A nanobody against a peptidylprolyl isomerase from Hexamita inflata

A protein surface that mixes greasy side chains with charged ones and exposed backbone poses a chemical problem: a binder has to cover the nonpolar parts while leaving the polar groups with either water or a suitable partner. The site studied here, on a peptidylprolyl isomerase from Hexamita inflata, was such a surface, and the binder was a 112-residue nanobody. All structures and outcomes were computed, and none of the designs was made or tested in a laboratory.

Target sequence: MISLILALQAEVVKTVVTEGNGVDYPKEGQMVTVDYIGILNNEEQIKVDTSEYGTALTIKLGQSWVMPGWDLCIAQMSLGEKAKCVIPNELTLGERFGKFDVIYEFTLTKIE

Starting nanobody: EVQLVESGGGLVQAGGSLRLSCVASGITVDNNPIAWYRQPPGNERDWVATINSGEITYADSVKGRFTVSRDNAKNTLYLQMNSLEPEDTATYYCWDFQYGIWGQGTLVTVSS

A model of the two together, with the target as the first chain:
């Protein structure tokens, strides 16, 4: 019983890099478009992910298209915001990141 | 190693139909979110459709004309494109959300 509560309380830590408009926040089920850079949260800070060829990614927020940490972070961003999010490993997807937390820098470019 | 390979592109008359294939290896199309994107000449890649856990979401511009399906035995995702218009001319890519992998793309040209 107690360990279930701990799993449900895993959280991302978001830091604003560039403020968004402060009024338009995406809701679960909305389509959002983001640019992103992902880095392992280790001393080497190895880049492990990036939007390639200028292609921003379109996702349906909160619908498990992406790792839980993405959904949690992007839901806290307003339109136009750039933010860094430290995502605990348990909120990532599988072995791709080993046991490391990851840091994603997102830019929220569109909400539909 | 994760790999996506698109095929089935070609030249087609407006109003015609075409079926694209995305063959996956190293992942299963059944259990991973996978999307179709397209890149019109001189433009950025635009989201077309995503399948996740049997649910399919389409961009408004293709709803009713395009259909995503899969063949789990062949580990293949399909994009059936009907009522094609010149504006559908693009290189079509499949994208794997879990690994962040693009295929090499297949060109569709719709002539008027």
């Amino acid at each position: 019983m107690i360990s279930l509560i701990l799993a449900l309380q895993a959280e991302v830590v978001k830091t604003v890099v560039t403020e968004g408009n402060g009024v338009d926040y995406p809701k679960e089920g909305q389509m959002v478009t983001v640019d992103y850079i992902g880095i392992l949260n280790n001393e080497e800070q190895i880049k492990v992910d990036t939007s390639e060829y200028g292609t921003a990614l379109t996702i349906k927020l909160g619908q498990s298209w992406v790792m839980p940490g993405w959904d949690l972070c992007i839901a806290q961003m307003s339109l136009g915001e750039k933010a860094k999010c430290v995502i605990p490993n348990e909120l990532t997807l599988g072995e791709r990141f080993g046991k490391f937390d990851v840091i994603y820098e997102f830019t929220l470019t569109k909400i539909e | 190693e994760v790999q996506l390979v698109e095929s089935g592109g070609g030249l087609v008359q407006a109003g015609g139909s075409l079926r694209l294939s995305c063959v996956a290896s190293g992942i299963t199309v059944d259990n991973n979110p996978i999307a179709w994107y397209r890149q019109p000449p001189g433009n950025e890649r635009d989201w077309v459709a995503t399948i996740n856990s049997g649910e399919i979401t389409y961009a408004d511009s293709v709803k009713g004309r395009f259909t995503v399906s899969r063949d789990n035995a062949k580990n293949t995702l399909y994009l059936q494109m009907n009522s094609l218009e010149p504006e559908d001319t693009a290189t079509y890519y499949c994208w794997d959300f879990q690994y962040g992998i693009w295929g090499q793309g297949t060109l569709v040209t719709v002539s008027s």

Numbering runs sequentially along each chain and follows no antibody scheme. In the starting model, binder P33 in CDR1, framework W47, and T50, N52 and T57 in CDR2 surrounded target W65. In CDR3, binder W95 lay against target L57, and F97 against target L57, I59, W65 and V66. Framework Y37 hydrogen-bonded to the backbone of target T58. Each trial made replacements in the running best, initially this design, and was compared with it.

Trial 1, P33Y+T50F, ranked far worse. Both original residues had rested on target W65, and with aromatic rings in their places no reliable binding pose emerged. Two large side chains may have crowded the tryptophan, though either could have been responsible.

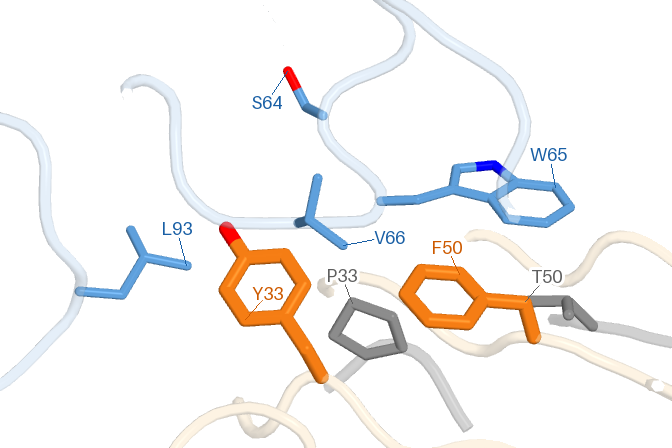
P33Y+T50F near target S64, W65, V66 and L93, with old side chains in gray, new ones in orange and target residues in blue. Here and below, any dashes link polar atoms that lie close in one sampled model; a bond that most other predictions lack is treated as absent in the text.

Trial 2 combined N52V+F97S and was predicted to destabilize the complex greatly. The model could not place the binder with confidence. Valine could not repeat the hydrogen bond from binder N52 to the backbone of target Q63, and serine offered little to the nonpolar patch that F97 had covered. Either loss might have mattered.

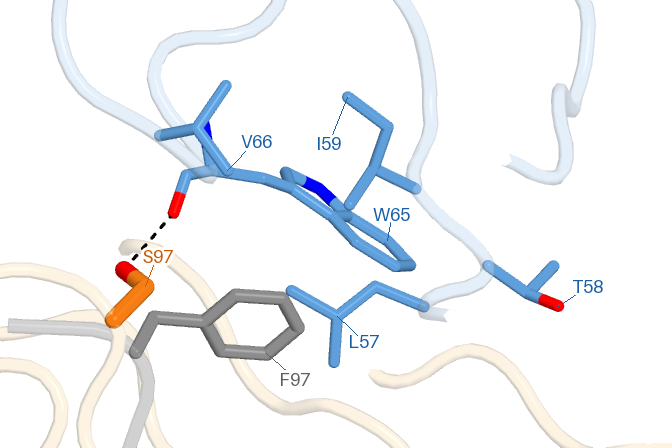
F97S among target L57, T58, I59, W65 and V66.

With T57D+Q98L in trial 3, predicted affinity rose. Binder D57 kept the threonine's contact with target W65 and added a salt bridge to target K60. In CDR3, L98 settled against target L93, while the backbone hydrogen bond from Q98 to target R96 disappeared. Pairing opposite charges and pairing two leucines were both plausible sources of the gain. This design became the running best.

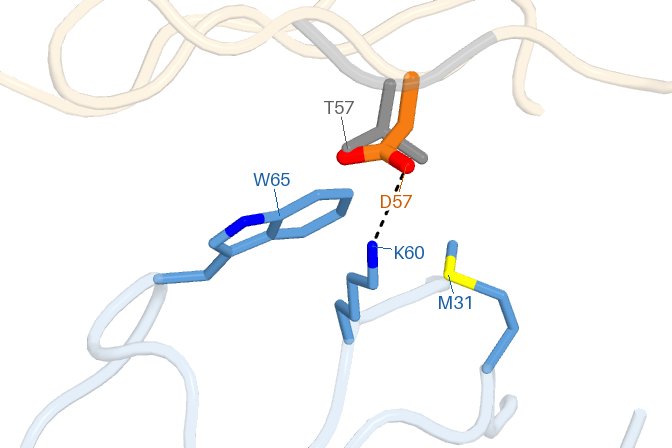
T57D beside target M31, K60 and W65.

Trial 4, Y99L+G100Y, left predicted affinity about the same. Binder position 99 only grazed target R96 with either side chain. G100 had hardly reached the target, whereas Y100 contacted target Y36, D49, M67, W70 and R96 and hydrogen-bonded to W70. These contacts brought no net benefit, possibly because losing Y99 offset them. Neither replacement was kept.

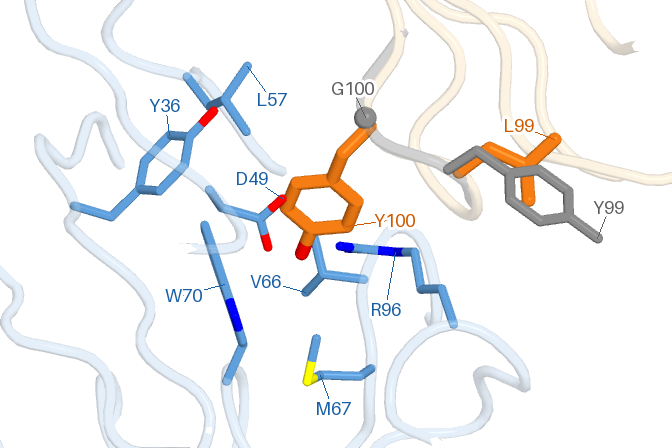
G100Y and Y99L with target Y36, D49, L57, V66, M67, W70 and R96.

T50I+L98N, in trial 5, also ranked about level with the running best. Binder I50 lay on target W65 as threonine had, and N98 still touched target L93 while regaining the backbone bond to target R96. Nearby, binder N52 moved its hydrogen bond from target Q63 to S64 and left W65. The pair looked tolerated, and the running best stood.

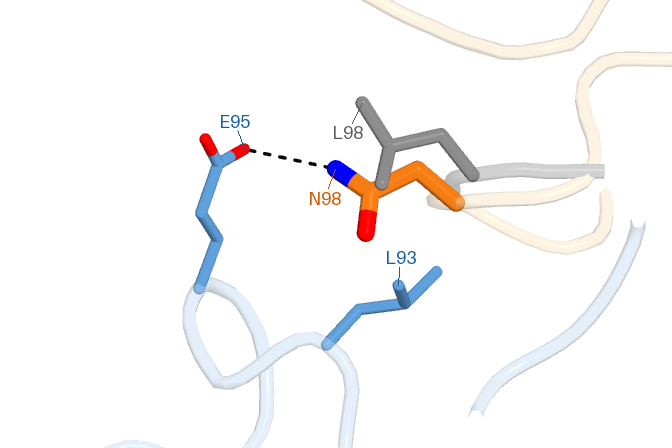
L98N next to target L93 and E95.

In trial 6, P33A+D57Y sharply lowered predicted affinity. Binder A33 still touched target W65, and Y57 lay against target K60 and W65, but the salt bridge was gone. That loss was a likely cost, although trading a rigid proline for alanine could also have loosened CDR1.

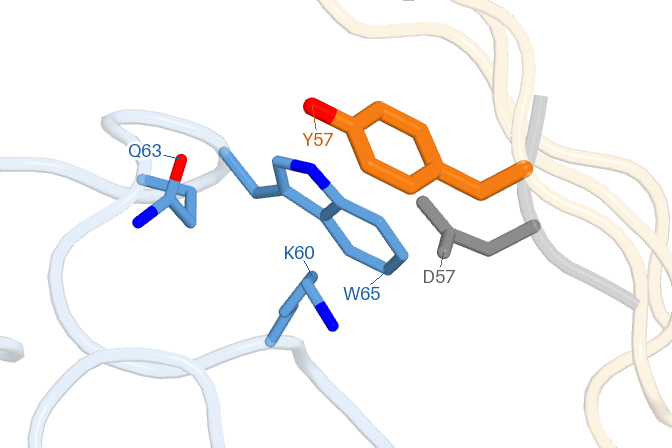
D57Y with target K60, Q63 and W65.

Trial 7 made the single replacement T50S, which ranked far worse. Serine still reached target W65, but binder F97 lost contact with target V66. Serine is threonine without its methyl group, so that small piece of bulk probably supported the packing around the tryptophan. Isoleucine, which also branches at the beta carbon, had been tolerated in trial 5.

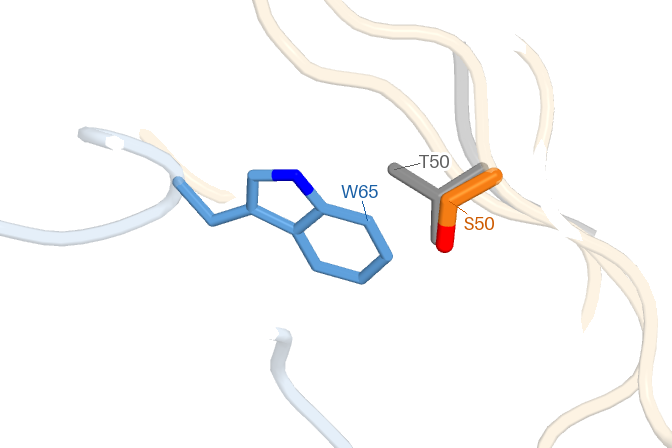
T50S against target W65.

G100D, in trial 8, was predicted to destabilize the complex severely. Where glycine had made almost no contact, binder D100 formed a salt bridge with target R96 but also came close to the negative charge of target D49. Repulsion, and the cost of stripping water from a carboxylate, probably outweighed the bridge. A charge has to suit all of its neighbors.

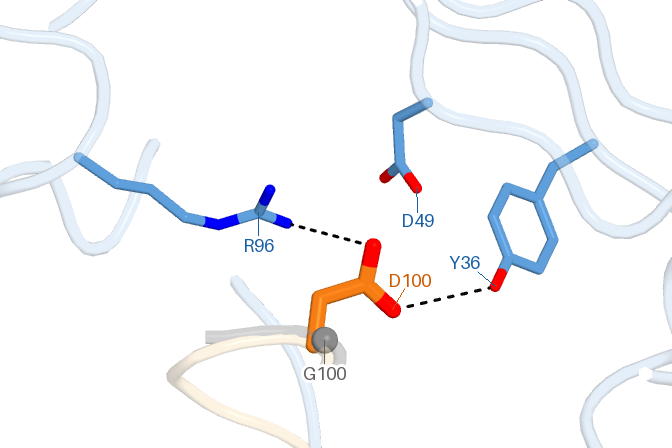
G100D near target Y36, D49 and R96.

Trial 9 introduced D57N+W95V, and the design ranked far worse. No dependable pose was found. Asparagine removed the charge that had paired with target K60, and valine removed the large binder ring that had covered target L57, so the two effects could not be separated.

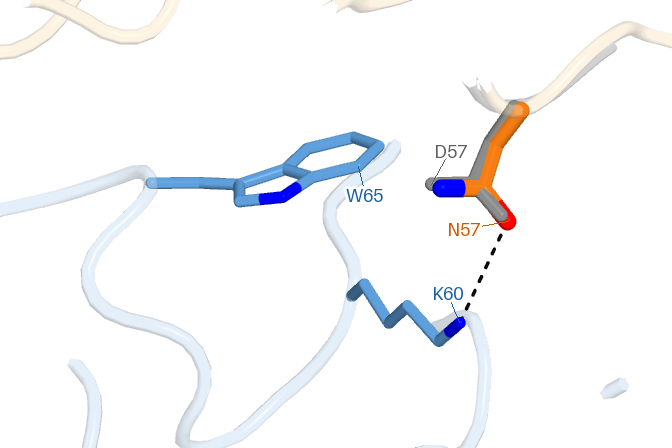
D57N beside target K60 and W65.

Predicted affinity fell steeply with N52S+F97W in trial 10. Again the binder's placement was uncertain. Serine may have been too short to reach the backbone of target Q63, or tryptophan too bulky for the space that binder F97 occupied beside target W65 and V66.

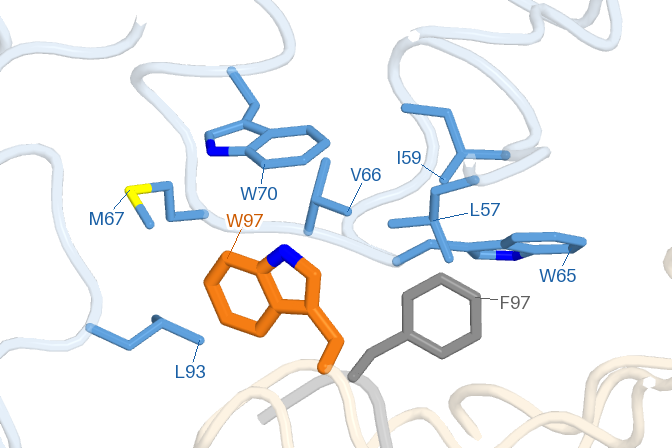
F97W among target L57, I59, W65, V66, M67, W70 and L93.

Trial 11, T50L+Y99E, ranked much worse. Binder L50 kept the contact with target W65, and E99 made a backbone hydrogen bond to target R96, though no salt bridge. Meanwhile binder P33 left target W65 and binder W47 left target T58. Leucine, which branches farther out than threonine, may have disturbed this cluster, but losing Y99 could equally have been the cause.

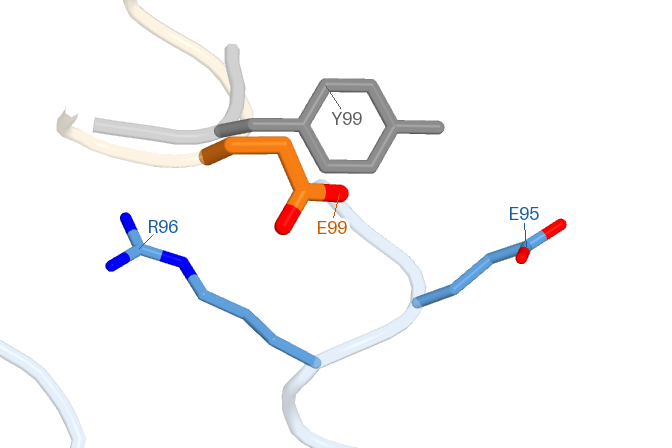
Y99E near target E95 and R96.

In trial 12, N52F+G100F was predicted to stabilize the complex. Binder F52 gave up the hydrogen bond to target Q63 and lay against target S64 and W65. F100 reached into the space bordered by target Y36, D49, L57 and W70, and binder L98 gained a backbone bond to target R96. Both rings presumably buried more surface, though neither was tested alone. The pair was carried forward in the new running best.

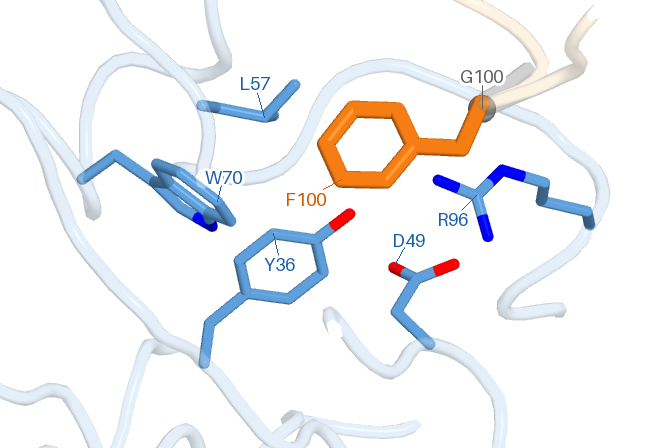
G100F with target Y36, D49, L57, W70 and R96.

Y99I alone, in trial 13, caused a large fall in predicted affinity. Binder Y99 had only brushed target R96, and isoleucine made no lasting contact. Yet binder L98 lost its backbone bond to R96, and framework E44 and R45 lost their contacts with target G54. The tyrosine may have helped to shape CDR3, which would also fit the lack of gain in trials 4 and 11.

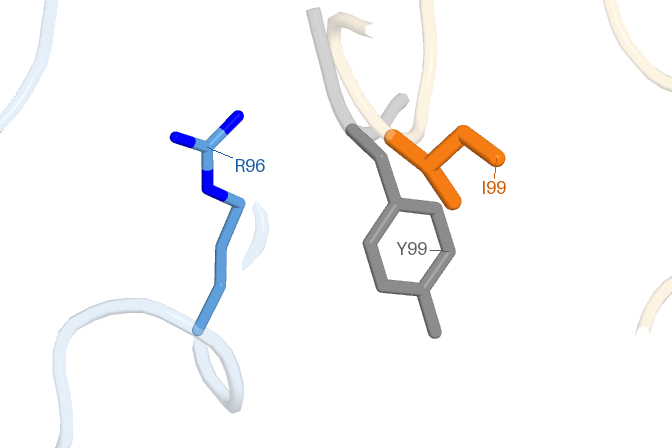
Y99I near target R96.

Trial 14, F52I, ranked far worse. Isoleucine touched the same target residues, S64 and W65, but binder D57 lost its packing against target K60 and W65, and binder F100 left target L57. Nonpolar character alone was evidently insufficient, and the flat ring probably seated CDR2 better than a branched chain did.

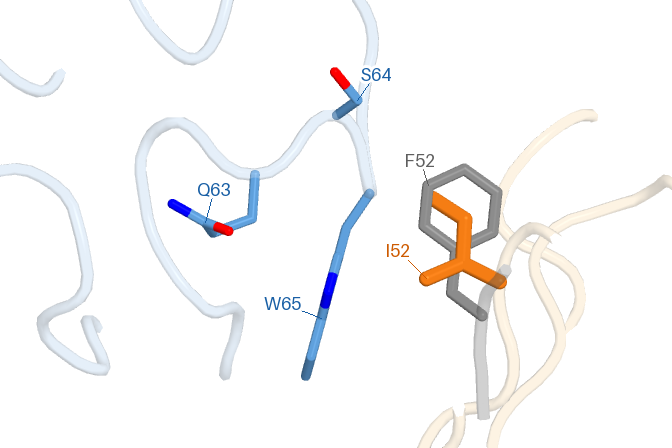
F52I beside target Q63, S64 and W65.

With P33F+L98F in trial 15, predicted affinity fell. Binder F33 lost the proline's contact with target W65 and only skimmed target S64. F98 lay against target L93 and R96 without the backbone bond, and binder E44 and R45 lost contacts along target G54 and T55. The larger side chains may have shifted the binder on the surface.

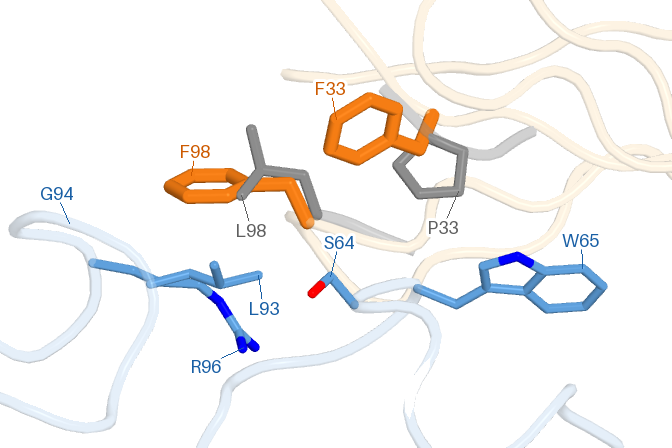
L98F and P33F with target S64, W65, L93, G94 and R96.

F97R, in trial 16, was predicted to destabilize the complex greatly. The model yielded no trustworthy pose. Binder F97 had sat against target I59, W65 and V66, and an arginine there would probably have buried a charge with no acidic partner.

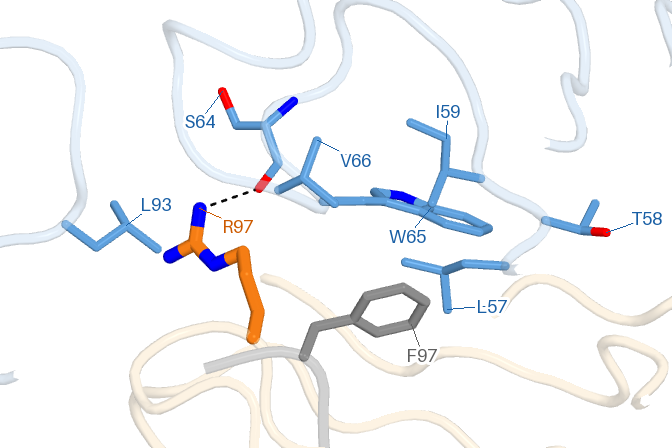
F97R among target L57, T58, I59, S64, W65, V66 and L93.

Trial 17, F97Y, ranked better. The ring kept its contacts with target I59 and W65, though not V66, and the tyrosine added a hydrogen bond to the backbone of target T58. Binder Y37 gained contact with target L57 and binder F100 with target R96, while L98 lost its backbone bond. The hydroxyl seemed to satisfy a backbone group at little cost in packing, and this design became the running best.

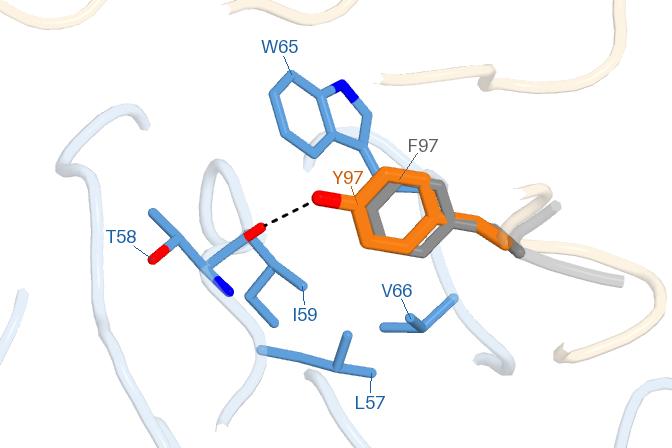
F97Y with target L57, T58, I59, W65 and V66.

In trial 18, P33I+Y97V sent predicted affinity far down. The binder had no convincing pose. Valine lacked both the ring and the hydroxyl of binder Y97, and isoleucine displaced the proline from beside target W65, so either could have contributed.

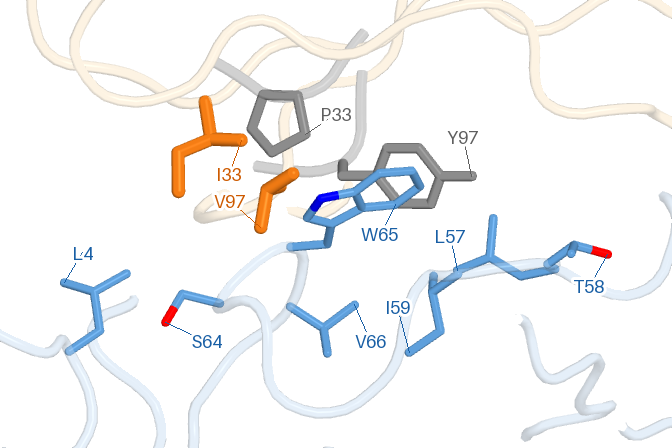
Y97V and P33I with target L4, L57, T58, I59, S64, W65 and V66.

The best design overall was that of trial 17, carrying N52F+T57D+F97Y+Q98L+G100F. It ranked far better than the start, and its interface was modelled with confidence.

Final nanobody: EVQLVESGGGLVQAGGSLRLSCVASGITVDNNPIAWYRQPPGNERDWVATIFSGEIDYADSVKGRFTVSRDNAKNTLYLQMNSLEPEDTATYYCWDYLYFIWGQGTLVTVSS

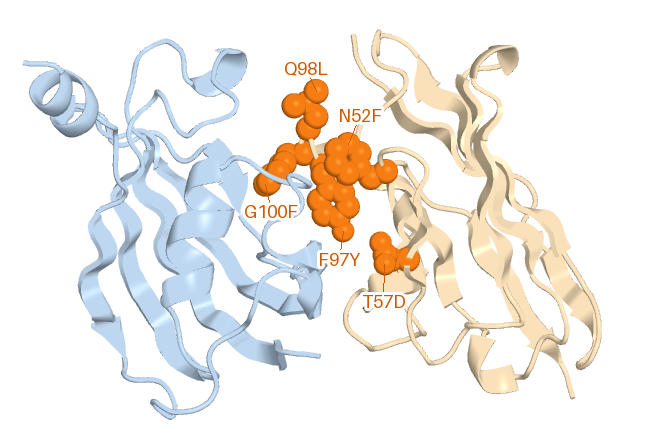
The whole final complex, with the target in pale blue, the binder in pale orange and side chains that differ from the start as orange spheres.

The predictions favored a binder that enclosed target W65 with P33, W47, T50, F52, D57 and Y97, while Y37, W95, F100 and W102 covered target L57. Single replacements gave the firmest guidance: tyrosine over phenylalanine at binder position 97, where it bonded to the backbone of target T58, phenylalanine over isoleucine at 52, threonine over serine at 50, and tyrosine over isoleucine at 99 despite its scant contact. Paired replacements suggested an acid at 57 facing target K60, an uncharged ring at 100 beside target Y36 and W70, and a medium-sized residue such as leucine at 98 against target L93.

The predictions argued against arginine at binder position 97 and against an acid at 100, close to target D49. Every design that lost P33 or W95, or put a small residue or tryptophan at 97, also ranked worse, although each carried a second replacement. Overall they favored closely fitting rings on the nonpolar patches, with polar groups placed where the target offered a matching partner and no competing charge.